Biochemist: An asparagine at the end of a helix in our target, a DUF1161 domain-containing protein, meets two helices of an 82-residue minibinder.

The target is: MFMKKLMLAVGLFAVAGSAFAAKPCEELKAEIDAKIKANGVPAYTLEIVDKGSVTDKKVVGTCDGGTKEIVYQRG

The starting binder is: SAREIIRQLESNSRQLNKRAENGDDDYEKFVRISRRALSLLKQLGLPEGELDAVRRYIKNGSIDEVIDIIVKTAVKAELALQ

Structure prediction before any mutation:
């Protein structure tokens, strides 16, 4: 029996990244885009980048086997 | 439940984004909304270092930075539940 609550409390950021690492980046980007819109953000950028190559924006997902990530910035 | 926490965070995010869009500078209302979000972020397991940053942003009235952390966390939490 898995303790979903415990896993979410301890490792949300790490688990979220691992869970979607194999997903194609364009597919993940489209999903993230929809979720950011649900948060009421009027303007933002989403960019697919090599893992670790952008450090001045917030990482919201990983994709393409963990080799790339999606970075987010309001504005 | 985690889904309920995420729903409430999204509600807080929408409120803050609307206030920022409208140029609403009511500091007390900003603090009230942001403190609810802080409690929810803690329940989702944000590291204490990041929670400390949020506390400083609330104190400084940094609405854009508070929004960014809420949005990032809500998006990542929702993806983890899929």
């Amino acid at each position: 029996m898995f303790m979903k609550k415990l896993m979410l409390a301890v490792g949300l950021f790490a688990v979220a990244g691992s869970a979607f690492a194999a997903k194609p980046c364009e597919e993940l980007k489209a999903e993230i885009d929809a979720k950011i819109k649900a948060n009421g953000v009027p303007a933002y950028t989403l960019e697919i980048v090599d893992k670790g190559s952008v450090t001045d924006k917030k990482v919201v997902g990983t994709c393409d086997g963990g080799t790339k990530e999606i970075v987010y910035q309001r504005g | 439940s985690a889904r309920e926490i995420i729903r409430q965070l999204e509600s807080n995010s929408r409120q803050l984004n609307k206030r920022a869009e409208n140029g609403d500078d009511d500091y007390e209302k900003f603090v009230r909304i942001s403190r609810r979000a802080l409690s929810l972020l803690k329940q989702l397991g944000l590291p204490e270092g990041e929670l400390d940053a949020v506390r400083r942003y609330i104190k400084n009235g940094s609405i854009d930075e508070v929004i960014d952390i809420i949005v990032k966390t809500a998006v990542k939490a929702e993806l983890a539940l899929q």

How do they fit together?

Structural biologist: Binder helix 1 hydrogen-bonds to that residue, Asn39, while helix 4 lies across the target's helix and strands, from Leu28 to Arg74. All the structures and binding effects here are computed predictions, not laboratory measurements.

Biochemist: What does Glu21Tyr + Ile69Leu do to the binder?

Structural biologist: Glu21 only grazes target Pro42, and Ile69 target Lys58. The variant scores below the starting design. Tyr21 rests on the proline and Leu69 makes no lasting contact, which doesn't explain the loss.

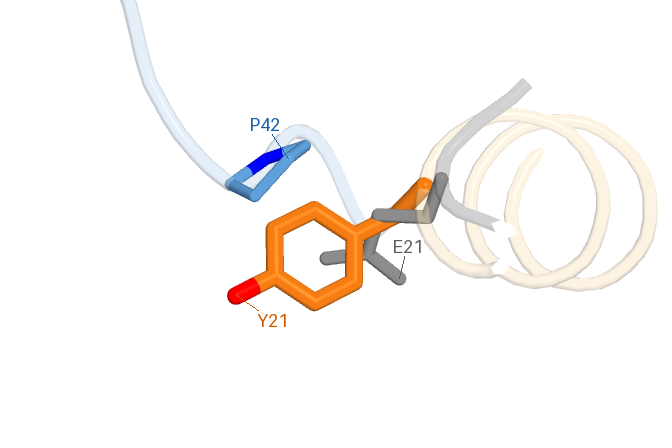
Glu21Tyr beside target Pro42, with the old side chain gray, the new one orange and target residues blue. Each close-up shows one of several predicted models, with close polar atoms joined by dashes; a bond that most other predictions lack is treated as absent in the text.

Biochemist: And Arg14Gly + Leu46His?

Structural biologist: Arg14 hydrogen-bonds to the target's Ala38 backbone and lies against its Asn39; loop residue Leu46 has no stable partner. Predicted affinity falls sharply. No reliable bound arrangement emerges, perhaps because glycine removes those contacts and loosens helix 1, though histidine may contribute.

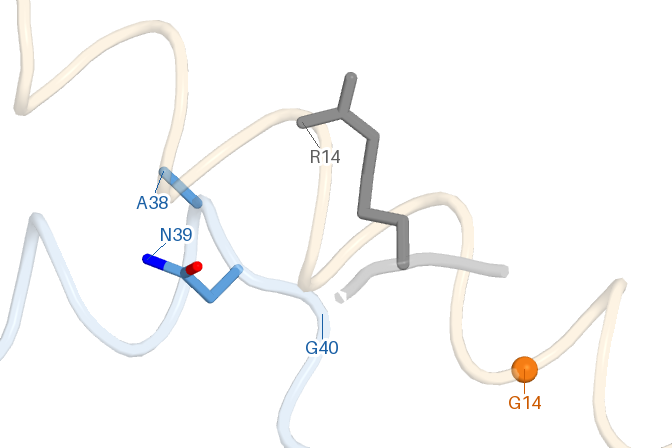
Arg14Gly, overlaid on the earlier pose, near target Ala38, Asn39 and Gly40.

Biochemist: What about Ser13Leu + Lys72Val?

Structural biologist: Ser13 hydrogen-bonds to target Asn39, and Lys72 touches target Lys58 and Val60. This scores far above the start and becomes the current lead. Leu13 stays against the asparagine without those bonds, while Val72 keeps both neighbours and adds target Tyr72. Valine plausibly suits this partly nonpolar patch and removes a positive charge beside a lysine, but either edit could be responsible.

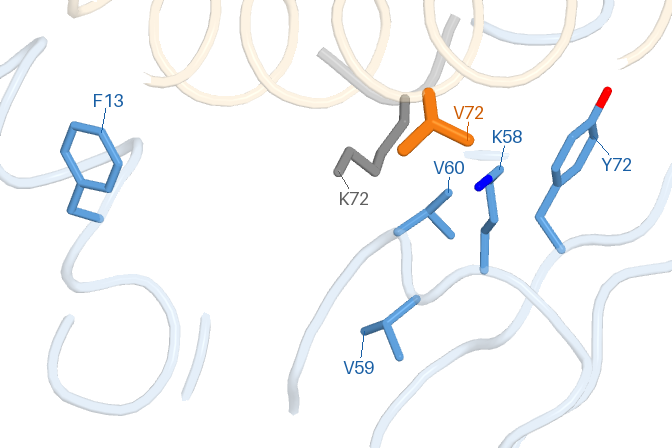
Lys72Val with target Lys58, Val60 and Tyr72.

Biochemist: How does Leu13Ser + Arg14Met + Lys76Thr compare?

Structural biologist: Leu13 touches target Asn39, Arg14 bonds to the target backbone at Lys37 and Ala38, and Lys76 meets target Val60. The combination is predicted to be deleterious. Ser13 and the Met14 backbone bond to the asparagine, and Thr76 keeps the valine contact. Losing leucine's bulk or arginine's bonds may outweigh the new ones.

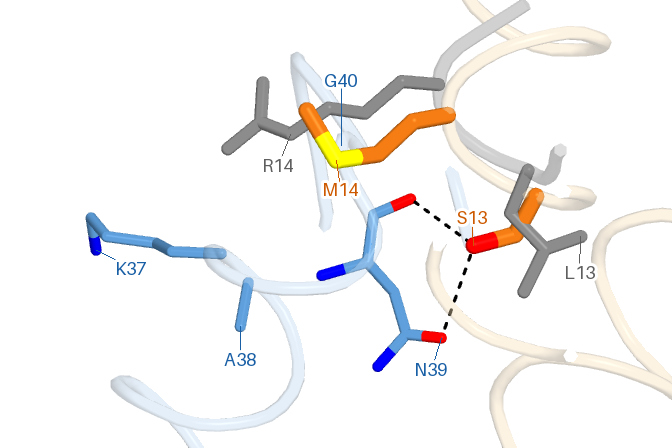
Arg14Met + Leu13Ser near target Lys37, Ala38 and Asn39.

Biochemist: Take Val72Tyr + Glu78Asp.

Structural biologist: Val72 sits against target Lys58, Val60 and Tyr72; Glu78 touches target Lys35 and bonds to target Asn39. The variant scores far below the current lead. Asp78 forms a salt bridge with that lysine, but the new tyrosine retains only target Lys58, suggesting its ring fits poorly.

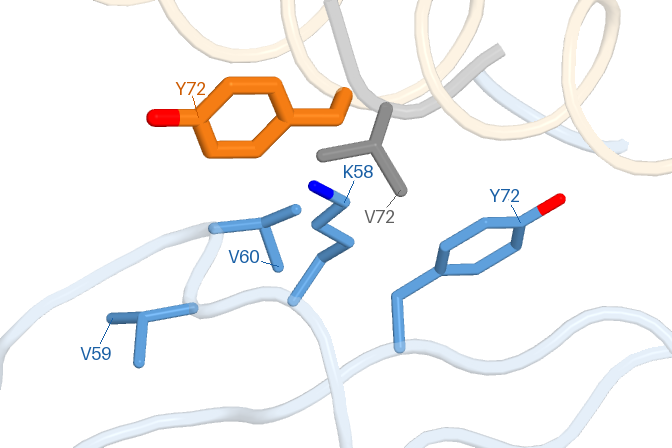
Binder Val72Tyr facing target Lys58, Val60 and Tyr72.

Biochemist: And Leu13Ser + Asp64Phe + Val72Lys?

Structural biologist: Asp64 forms a salt bridge with target Arg74, while Leu13 and Val72 contact the asparagine and strand patch. Predicted affinity holds about level, so the current lead stays. The binder shifts, Ser13 and Lys72 recover their starting contacts, and Phe64 leans on the arginine. This is simply the starting design plus Asp64Phe, so phenylalanine apparently compensates for the reversions.

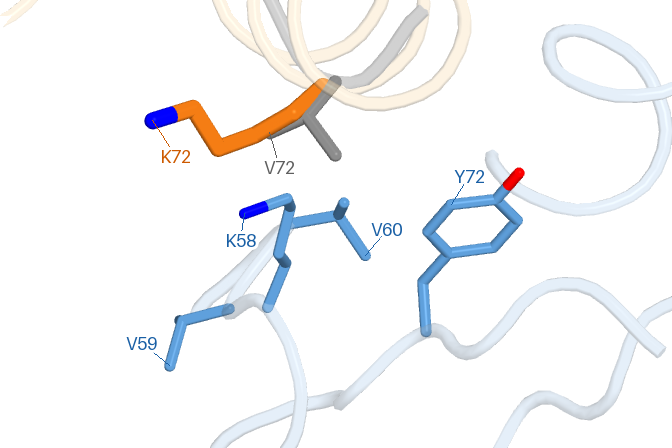
Val72Lys beside target Lys58, Val60 and Tyr72.

Biochemist: What happens with Asp64Ala + Asp68Leu?

Structural biologist: Both aspartates pair with target Arg74, and Asp68 also touches target Lys58. The edits are predicted to be strongly deleterious. The binder has no dependable placement, possibly because this positive patch loses both acidic partners at once.

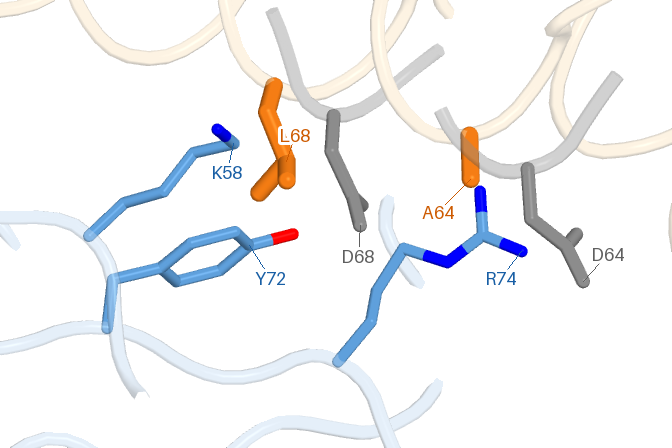
Asp68Leu + Asp64Ala, overlaid on the earlier pose, with target Lys58, Tyr72 and Arg74.

Biochemist: And with Asp64Gly + Ala74Ser?

Structural biologist: Asp64 has that salt bridge, and binder Ala74 just brushes target Asn39. Predicted affinity rises, making this the current lead. The Gly64 backbone hydrogen-bonds to target Arg74, Ser74 has no persistent contact, and Lys76 gains a bond to the target's Val59 backbone. With Asp68 still supplying charge, helix 4 may settle better against the strands.

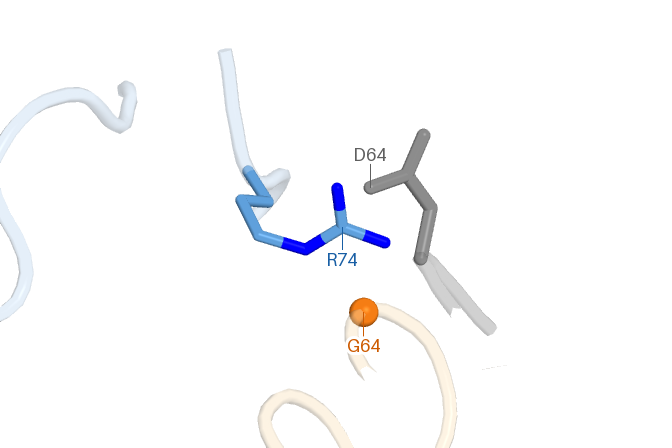
Asp64Gly next to target Arg74.

Biochemist: How does Glu10Gly + Val72Met fare?

Structural biologist: Glu10 rests on target Asn39, and Val72 on target Lys58 and Val60. It scores far below the current lead. Met72 keeps those neighbours, but Gly10 hardly reaches the asparagine, and binder Arg14 and Lys76 lose hydrogen bonds. Despite new contacts elsewhere, a more flexible helix 1 or the longer methionine may disturb the fit.

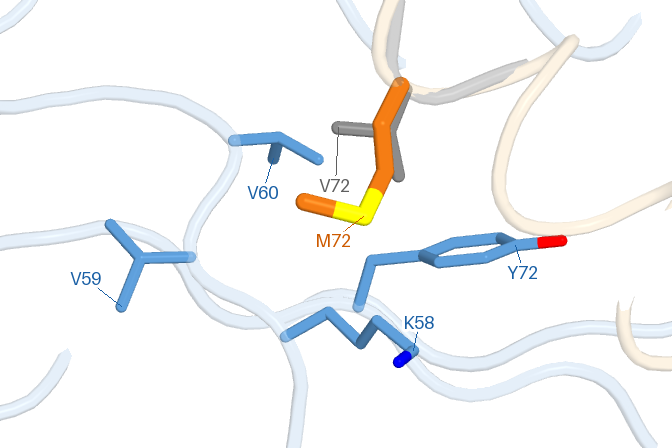
Val72Met near target Lys58, Val59 and Val60.

Biochemist: What of Val71Phe + Gln82Arg?

Structural biologist: Val71 nestles against target Ile36 and Tyr72; the terminal Gln82 bonds to target Lys23 and Glu31. Predicted affinity falls steeply. Phe71 adds target Lys35 as a contact, while Leu79 loses target Ile32. Arg82 pairs with the glutamate but also approaches the target's positive Lys35. Crowding, repulsion or both could be at work.

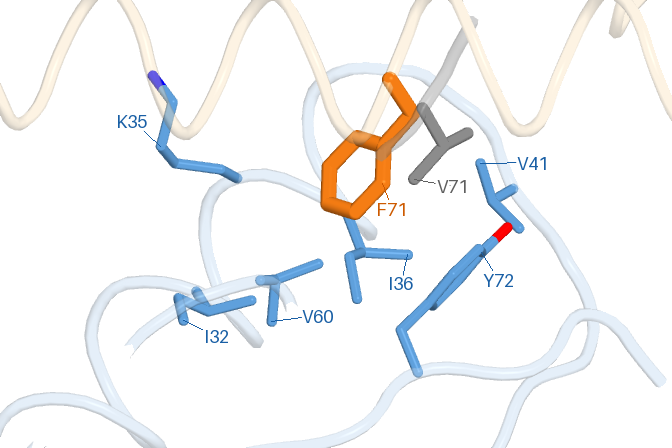
Val71Phe among target Ile32, Lys35, Ile36 and Tyr72.

Biochemist: Consider Ala2Phe + Gly45Gln.

Structural biologist: Ala2 touches target Leu8, and loop residue Gly45 skims target Ala9. The pair is predicted to be neutral and isn't kept. Phe2 loses its contact and Gln45 remains marginal, so these contacts probably matter little.

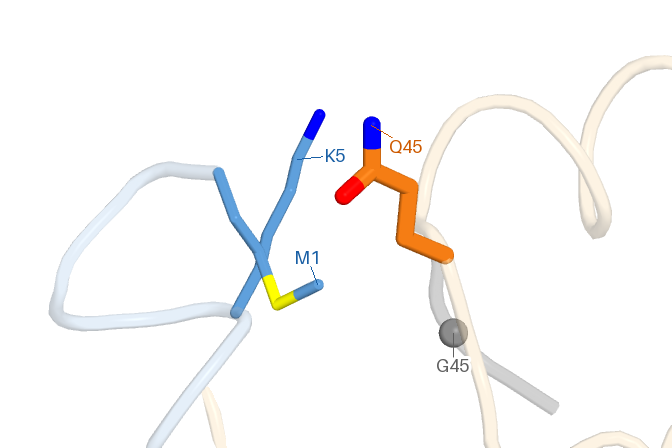
Gly45Gln, with the old binder overlaid on the new pose, near target Met1 and Lys5.

Biochemist: And Thr73Val + Glu78Asp?

Structural biologist: Thr73 has no regular target partner, while Glu78 forms a salt bridge with target Lys35. This scores about level with the current lead, which stays. Val73 is likewise unengaged, and Asp78 touches the lysine without the bridge, suggesting that pairing is dispensable.

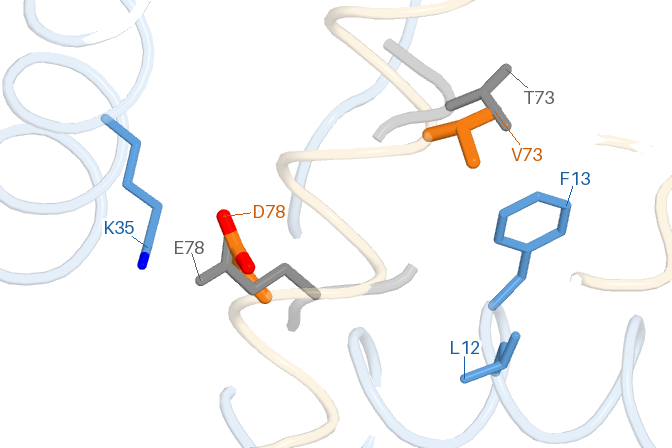
Glu78Asp + Thr73Val with target Leu12, Phe13 and Lys35.

Biochemist: What does Asp68Gln + Val72Leu do?

Structural biologist: Asp68 touches the target's Lys58, bonds to its Tyr72 and pairs with its Arg74; Val72 meets target Lys58 and Val60. Here predicted affinity falls a long way, and no trustworthy pose results. Glutamine lacks the charge and leucine needs more room, so either could unseat helix 4.

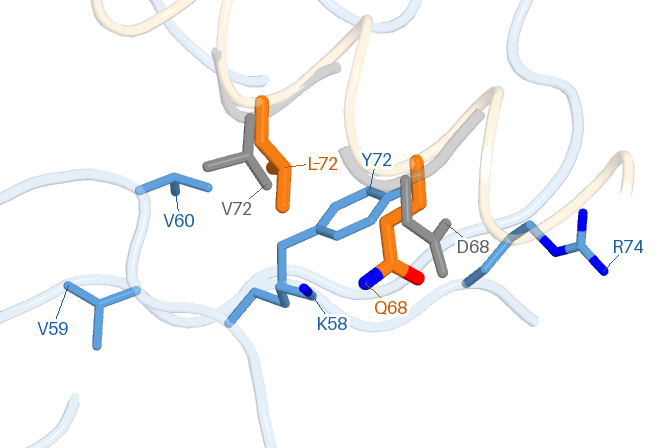
Asp68Gln + Val72Leu facing target Lys58, Val60, Tyr72 and Arg74.

Biochemist: How about Lys76Ser + Leu79Tyr?

Structural biologist: Lys76 bonds to the target's Val59 backbone and touches its Val60, while Leu79 covers target Leu28 and Ile32. The variant scores below the current lead. Ser76 scarcely reaches the strand, Tyr79 keeps only the leucine, and Gln82 loses its bond to target Glu31. Serine may be too short, or tyrosine too bulky.

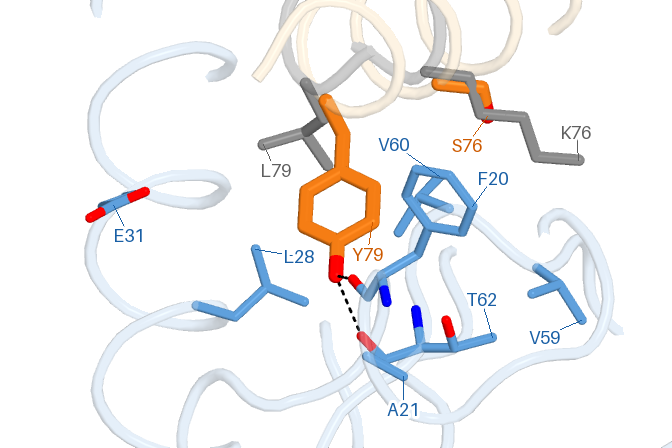
Leu79Tyr + Lys76Ser near target Leu28, Glu31, Val59 and Val60.

Biochemist: And Val75Asn + Ala77Ser + Leu79Gln?

Structural biologist: Val75 and Leu79 share target Ile32, Leu79 also meets target Leu28, and Ala77 has no settled contact. The set is predicted to be beneficial and becomes the current lead. The binder shifts: Asn75 touches target Ile32 and Val60, Ser77 stays unengaged, and Gln79 keeps the leucine while bonding to the target's Thr62 backbone. Glu10 replaces Glu78 as the salt-bridge partner of target Lys35. These gains may outweigh hydrogen bonds lost by binder Lys76 and Gln82, though no edit is isolated.

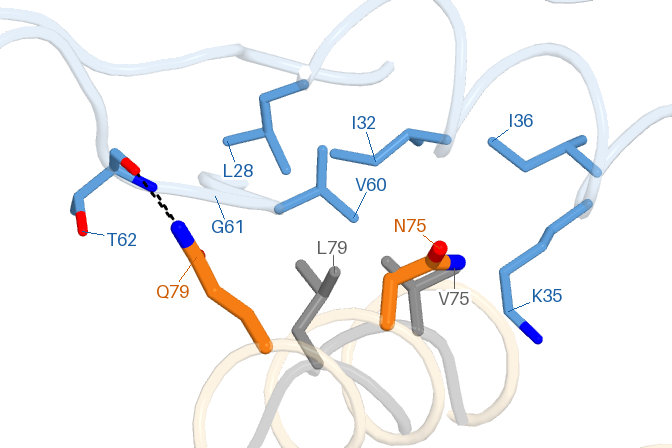
Leu79Gln + Val75Asn with target Leu28, Ile32, Val60 and Thr62.

Biochemist: What comes of Lys18Arg + Ser74Thr + Glu78Asp?

Structural biologist: Lys18 and Ser74 lack stable target contacts, and Glu78 now only grazes target Lys35. Predicted affinity is essentially unchanged, so the edits are dropped. Arg18 and Thr74 stay unengaged, and Asp78 forms a salt bridge with the lysine, again apparently worth little.

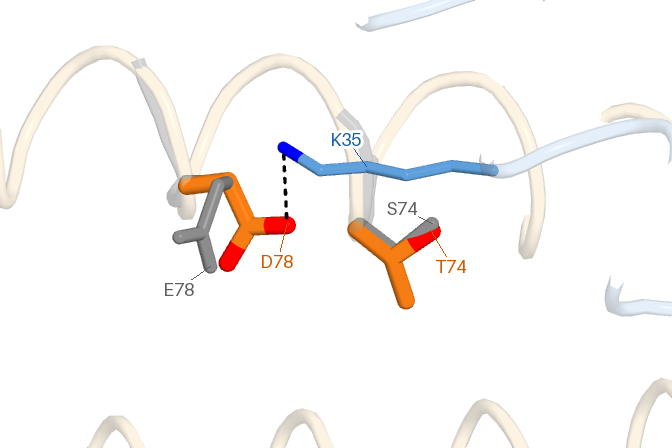
Glu78Asp + Ser74Thr beside target Lys35.

Biochemist: Which design is best overall?

Structural biologist: The one carrying Ser13Leu + Asp64Gly + Lys72Val + Ala74Ser + Val75Asn + Ala77Ser + Leu79Gln. It scores far above the start, with a confidently predicted interface.

Its sequence is: SAREIIRQLESNLRQLNKRAENGDDDYEKFVRISRRALSLLKQLGLPEGELDAVRRYIKNGSIGEVIDIIVVTSNKSEQALQ

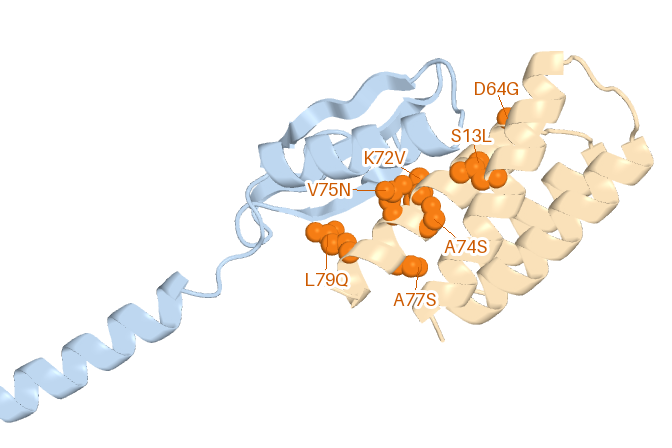
The final complex, with the target pale blue, the binder pale orange and side chains that differ from the start as orange spheres.

Biochemist: So what does this target want from a binder?

Structural biologist: The edits come in groups, so individual preferences are inferences. On helix 1, the predictions favor surrounding target Asn39 with Glu10, nonpolar Leu13, and hydrogen-bonding Arg14 and Asn17.

On helix 4, they favor acidic Asp68 facing target Lys58, Tyr72 and Arg74, while position 64 can reach that arginine through a glycine backbone. Compact valines suit binder positions 71 and 72, and the long Lys76 reaches target Val60. Further along, the amides Asn75 and Gln79 fit against target Ile32 and Leu28 respectively, with the glutamine also bonding to the target backbone.

They disfavor variants that put glycine at binder position 10 or 14, remove the charge at 68, enlarge the valines at 71 or 72, shorten 76, or bring tyrosine to 79 or arginine to 82.